# Minibinder design against a CCDC144C-like coiled-coil protein

The target is a CCDC144C-like coiled-coil domain-containing protein from *Piliocolobus tephrosceles*.

Target sequence: RLVNELNHLKEIERQNEKEKAEREVIVRQLQQKRNDVLNKQLSTKALLDASWRHSVHLENELQDSRKKLDQIRSQFPEIADQLRATIRCTKKMEGHAHRLEIENAMIRKTIKKQDEQIERLEKILQRRSLMLPVFRK

Starting binder: MREELREAVEEFWEEAERRFEELPRKIERLRERLREILRRSRRGDLSPAELRRELKEFLRSTDKTIRQFYRLKRENHEFISSIIARLLS

Predicted complex (target, then binder):
Amino acid sequence: RLVNELNHLKEIERQNEKEKAEREVIVRQLQQKRNDVLNKQLSTKALLDASWRHSVHLENELQDSRKKLDQIRSQFPEIADQLRATIRCTKKMEGHAHRLEIENAMIRKTIKKQDEQIERLEKILQRRSLMLPVFRK
Amino acid sequence: MREELREAVEEFWEEAERRFEELPRKIERLRERLREILRRSRRGDLSPAELRRELKEFLRSTDKTIRQFYRLKRENHEFISSIIARLLS
């Protein structure tokens, strides 16, 4: 009778340990998915920042191109005027893109705060799992 | 050679004008999409997880559009530089 109760308790303990191990695998997989998503977002932002830095260097080259278009305008007025119009269109659209970048930065901050809050909650749940000794065995 | 260059510039200008007219419309559609996401959130029609997902999808769409702009800016510069180099050489 006592031997049968001890065997039951051993089986319960073994099942709890198996379930704990399965939960730890799931938590690790979710943490890896979260990290992959975060790395994708950081990579996208890094690509956008690199594009922006390249665009800044292009502005210097575009200013030089404007000077050259002024030099050739006397001989090729239609070509020079059309190319200058293209430069003006680019600057007009840059304003729209910059406003959208500002909105994106605000949204990224909001998502980052939500991600940090989720991470804090996961740490709390991890600590509670470790501080429940009835289930630790 | 000169006429070929004029035709190339004219074709490039027409295509560039079309692309840069489309971009403000695309941006306005993206902004309307953001307004709708926020409106649904205020009404309680979105859970916090759904709101986060919608905002992340919005970010992906707008990042693509912004990258498209920078690509067009670079292509425009490269074309202008090539034409200037031919006219000065």

All structures and outcomes here are computed, and none is confirmed by experiment.

## 1. R31→K/L55→M/K56→E/L87→M

Together, R31→K/L55→M/K56→E/L87→M are predicted to hurt binding relative to the starting binder. K31 loses arginine's salt bridge to target E103, and both M55 and E56 pull back from target I111. M87 keeps leucine's contacts with target I72 and F76 and adds I79, but this apparently does not compensate.

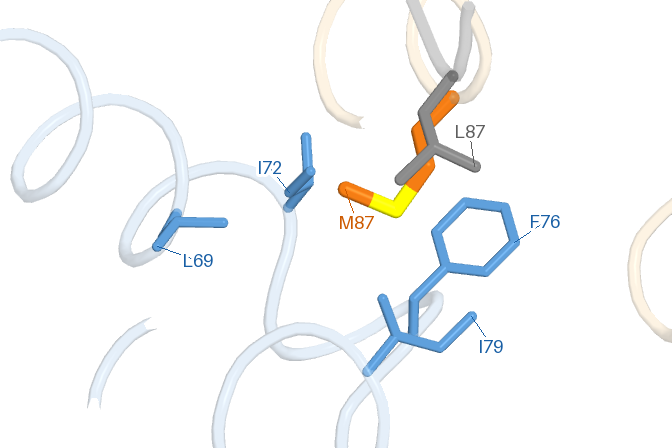
L87→M beside target I72, F76 and I79, with the old side chain gray, the new one orange and target residues blue. These views use one predicted model apiece and draw its polar contacts as dashes; the text follows the consensus of the predictions, so the two can differ.

## 2. R31→N/L87→F

In this binder, R31→N/L87→F sharply reduces predicted binding. Neither new residue can be placed reliably, so contacts cannot explain the result. Asparagine is uncharged and cannot replace the salt bridge to target E103, but either mutation could be responsible.

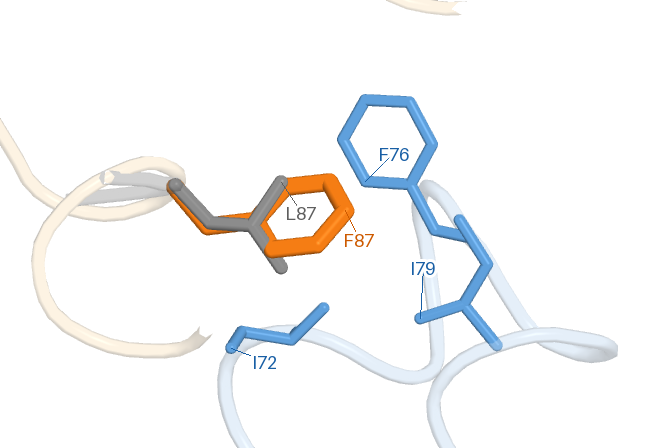
L87→F near target I72, F76 and I79.

## 3. F69→Y/L87→R

F69→Y/L87→R greatly weakens predicted affinity. Y69 keeps most of phenylalanine's packing and adds hydrogen bonds to target T90 and E94. R87 still lies against target I72 and F76, but brings a charge to a hydrophobic patch. The cost of burying polar groups may outweigh the new bonds.

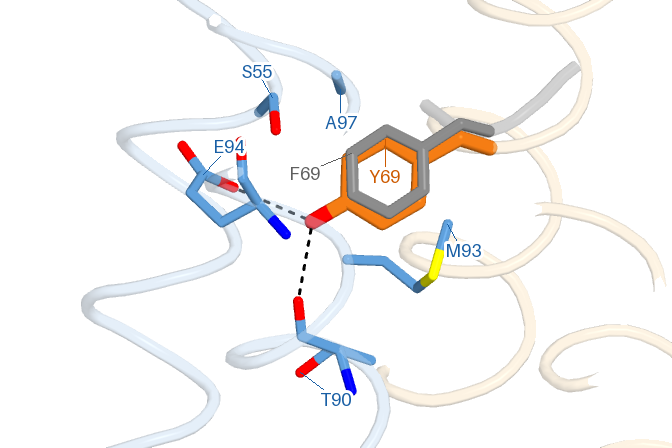
F69→Y among target T90, M93, E94 and A97.

## 4. A16→S/F69→R

With A16→S/F69→R, the binder is expected to bind worse. S16 only grazes target T86. R69 stays on target M93 and A97 and forms a salt bridge with E101, but gives up the ring's packing on T90 and E94. The new charge pair seems a poor trade.

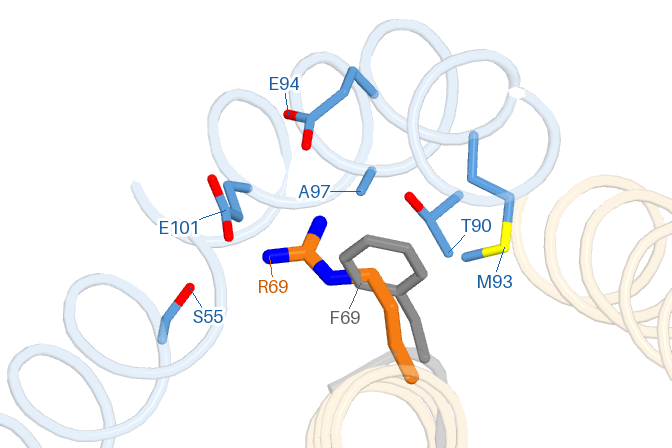
F69→R with target M93, A97 and E101.

## 5. E10→K/F69→L/Y70→R/H77→Q

For E10→K/F69→L/Y70→R/H77→Q, predicted binding is about equal to that of the starting binder, which is retained. L69 covers only target M93 and A97, while Q77 keeps the hydrogen bond to target E61 but leaves L58 and L62. R70 swaps packing on target S51, W52 and S55 for salt bridges to E94 and E101, which may offset the losses. K10 stays peripheral.

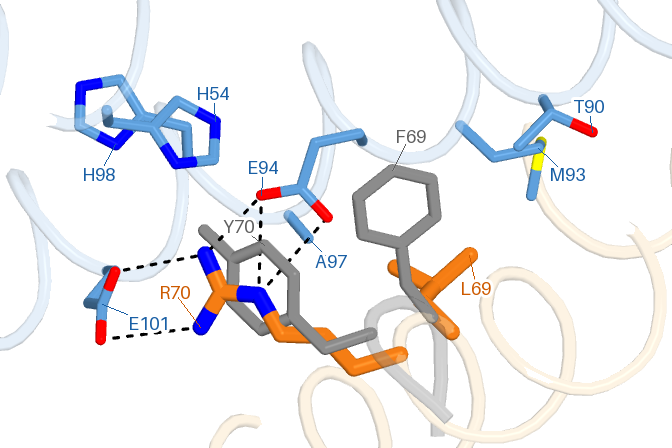
Y70→R/F69→L near target M93, E94, A97 and E101.

## 6. R2→E/W13→V

R2→E/W13→V improves predicted binding, and this becomes the best design so far. E2 rests on target F76 as arginine did. V13 touches target Q82, giving up tryptophan's packing on A85, T86 and C89. The contacts do not explain the gain, though the large ring on this first helix is evidently dispensable.

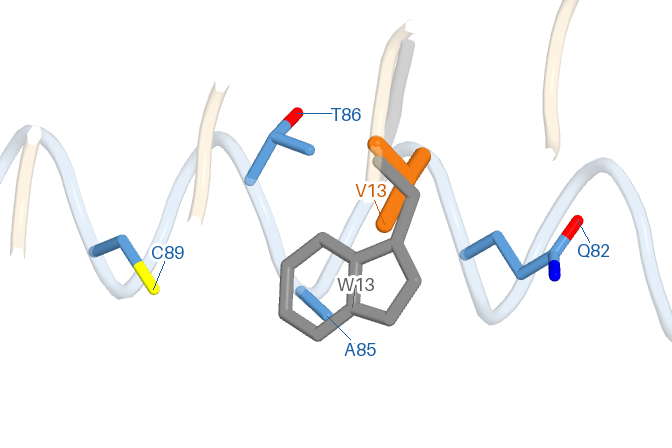
W13→V beside target Q82, A85, T86 and C89.

## 7. E10→K/F20→V/K73→F/L88→F

Added to the best design so far, E10→K/F20→V/K73→F/L88→F is predicted to hurt binding. F73 gains packing on target L58, L62 and M93, but loses lysine's salt bridges to E59 and E94 and its hydrogen bonding to S55, a plausible cause. V20 no longer reaches target T90, F88 adds target Q71, and K10 changes little.

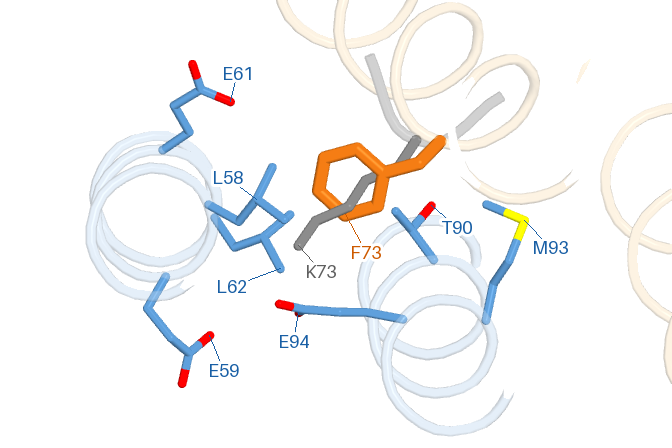
K73→F among target L58, E59, L62, M93 and E94.

## 8. E10→K/L51→F

E10→K/L51→F does not appreciably alter predicted binding and is not kept. Before and after, binder position 10 only brushes target Q82, and position 51 only brushes Q114. Such marginal contact probably explains why a charge reversal and a larger side chain are tolerated.

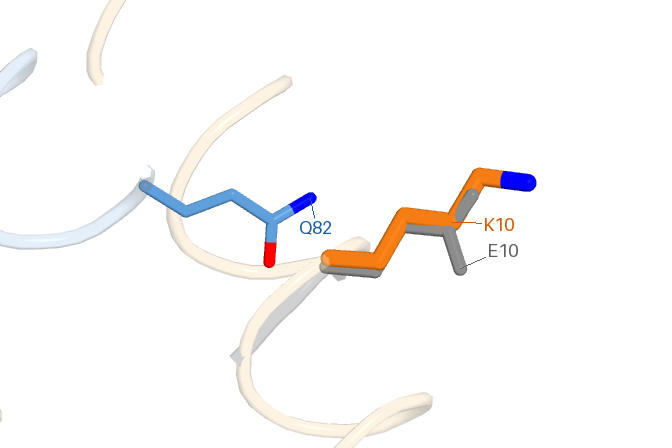
E10→K near target Q82.

## 9. F20→Y/I66→N

F20→Y/I66→N weakens predicted affinity. Y20 preserves the ring's packing on target C89, T90 and M93 and adds a hydrogen bond to T90. Isoleucine at binder position 66 packs against target L100 and E101, whereas polar N66 hardly meets them, making it the likelier culprit.

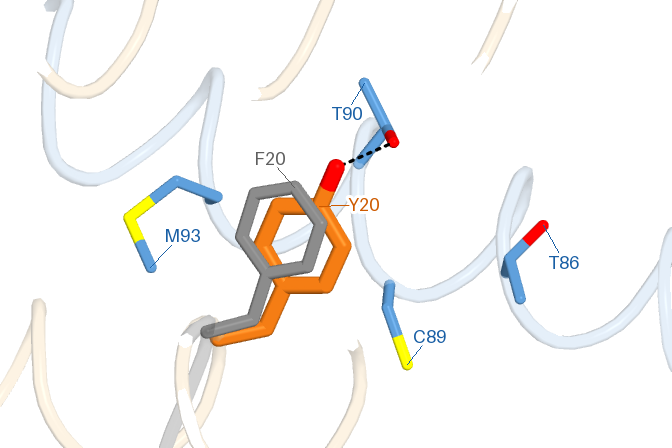
F20→Y against target C89, T90 and M93.

## 10. L51→F/D63→E/R67→I/L72→A

With L51→F/D63→E/R67→I/L72→A, the binder is expected to bind better, and all four mutations carry forward. I67 settles onto target L47 and L48, which arginine only skimmed. The longer E63 loses a hydrogen bond to target N104, but keeps the R108 salt bridge and L48 contact while reaching T44. F51 now packs against target Q114, and position 72 still makes no steady contact. Better coverage of the target's leucines is a plausible reason, though no mutation is isolated.

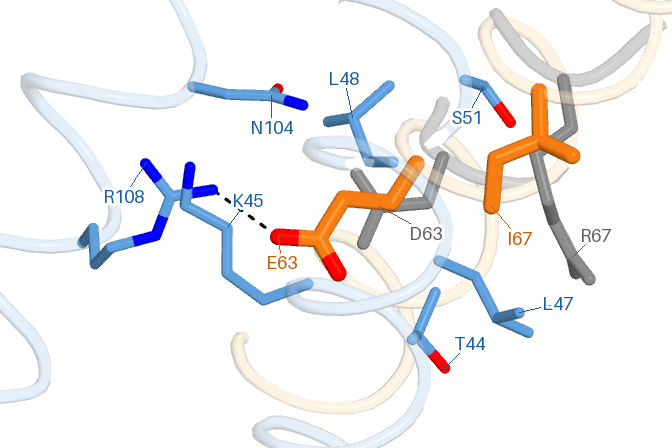
D63→E/R67→I with target T44, L47, L48 and R108.

## 11. E2→W/F69→V/F79→W/L88→Y

Against the new best design so far, E2→W/F69→V/F79→W/L88→Y gives worse predicted binding. V69 retains target M93 and A97 but loses T90 and E94. The larger rings add little: W2 stays on target F76, W79 finds no stable partner, and Y88 adds a hydrogen bond to target Q71. Reduced packing at 69 may contribute, although leucine loses the same contacts in design 5 without a net penalty.

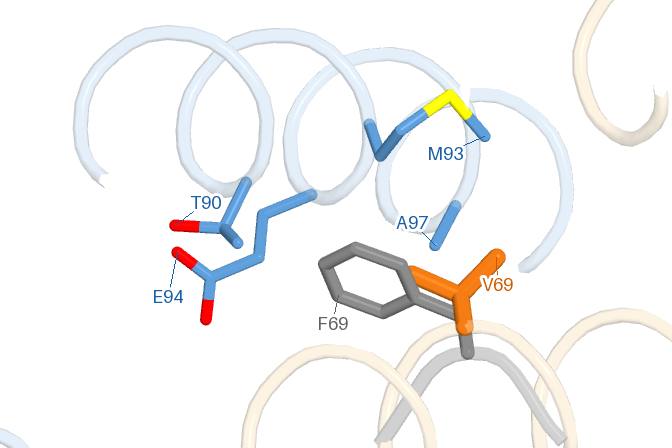
F69→V facing target T90, M93, E94 and A97.

## 12. K56→T/E63→Q/S81→L/I84→H

K56→T/E63→Q/S81→L/I84→H reduces predicted binding. Neutral Q63 loses the salt bridge to target R108, and binder I66, I67 and Y70 all come off target L48. T56 largely leaves target I111. H84 trades target S65 and L69 for I72 and a hydrogen bond to Q71, while L81 gains target K68. The loosening around L48 and R108 may matter most.

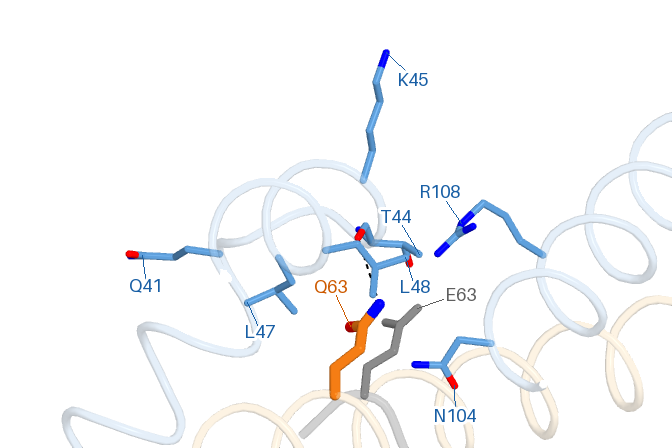
E63→Q near target T44, L47, L48 and R108.

## 13. F58→Y/Y70→R

F58→Y/Y70→R is predicted to hurt binding. Y58 sits on target I107 as phenylalanine did. R70 keeps target S51, W52 and S55 and forms salt bridges to E94 and E101, but loses L48. Arginine is tolerated in design 5, so its effect may depend on its neighbors, or the new hydroxyl at 58 may be costly.

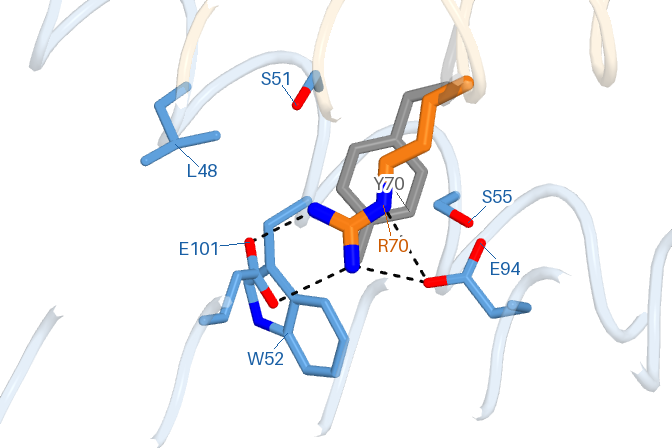
Y70→R among target L48, W52, E94 and E101.

## 14. R6→E/K73→I

In this binder, R6→E/K73→I reduces predicted binding. E6 touches target I79 but loses arginine's salt bridge to E78. I73 packs between target L58, T90, M93 and E94, without lysine's polar links to S55, E59 and E94. Both mutations remove a positive charge from beside target glutamates, which probably explains the decline.

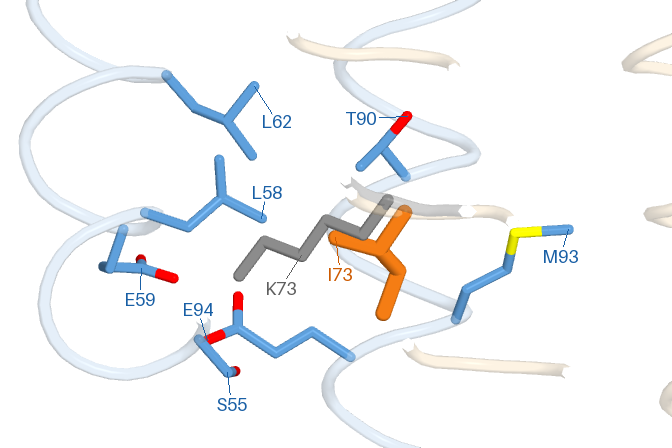
K73→I with target S55, L58, E59, T90 and E94.

## 15. E10→D/R31→F

E10→D/R31→F weakens predicted affinity. D10 gains a hydrogen bond to target Q82. F31 lies against target L100 and E103 but cannot pair with the glutamate's charge, suggesting that this packing is worth less than arginine's salt bridge.

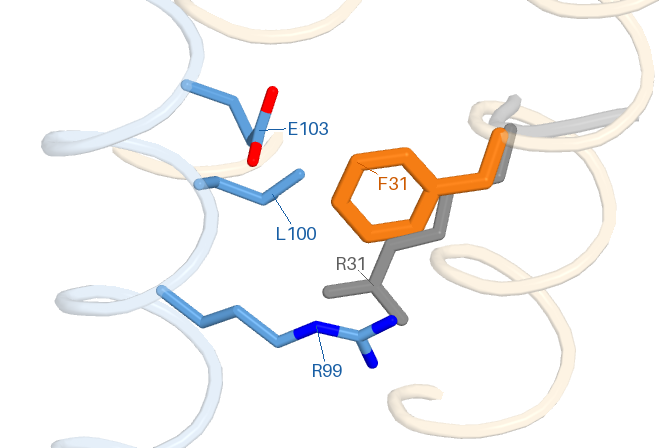
R31→F beside target R99, L100 and E103.

## 16. V13→T/I27→T/R31→Q/K73→L

With V13→T/I27→T/R31→Q/K73→L, the binder is expected to bind far worse. Q31 loses the salt bridge to target E103, and L73 loses those to E59 and E94. The smaller, polar T27 gives up packing on target H96 and L100. T13 gains a hydrogen bond to target T86, but the losses probably add up to much more.

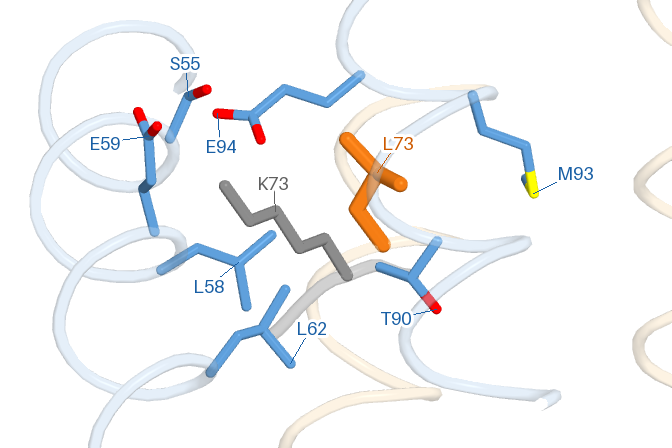
K73→L among target S55, E59, T90, M93 and E94.

## The best design

Design 10 is the best overall, carrying R2→E/W13→V/L51→F/D63→E/R67→I/L72→A. It is predicted to bind far better than the starting binder, with a confidently modelled interface.

Final binder: MEEELREAVEEFVEEAERRFEELPRKIERLRERLREILRRSRRGDLSPAEFRRELKEFLRSTEKTIIQFYRAKRENHEFISSIIARLLS

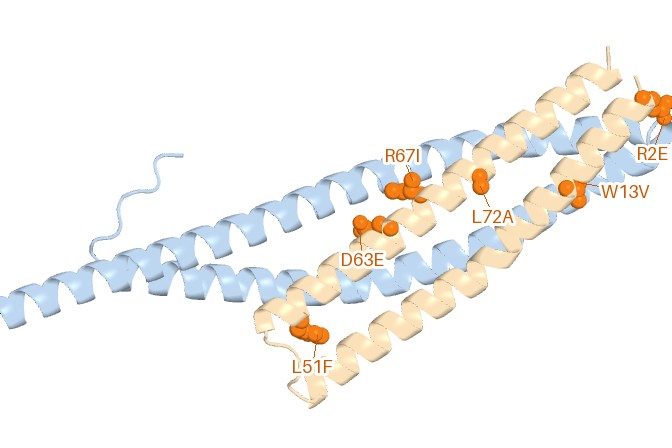
The final complex, with the target pale blue, the binder pale orange and side chains that differ from the start as orange spheres.

## What this target wants

The predictions favor a long hydrophobic face, carried mainly by the binder's second helix. Binder I66 and I67 cover target L47, L48 and L100 between them. Binder F69, with F20 and I27 from the first helix, covers the stretch from target C89 to L100, while Y70 lies on L48 through S55. Farther along, binder I80, I84, L87 and L88 meet target L83, I87, L69, I72 and F76.

They also favor complementary charges along that face: binder K73 with target E59 and E94, R31 with E103, an acid at 63 with R108, and R6 with E78. Binder position 10 tolerates charge reversal, and position 13 does not need a large ring.

Every design that replaces binder R31, K73 or L87 is predicted to bind worse, as are those placing polar side chains at 27, 66 or 69. Because the mutations come in groups, these preferences are inferences. The predictions argue against trading a salt bridge for extra packing, or established hydrophobic packing for a new hydrogen bond.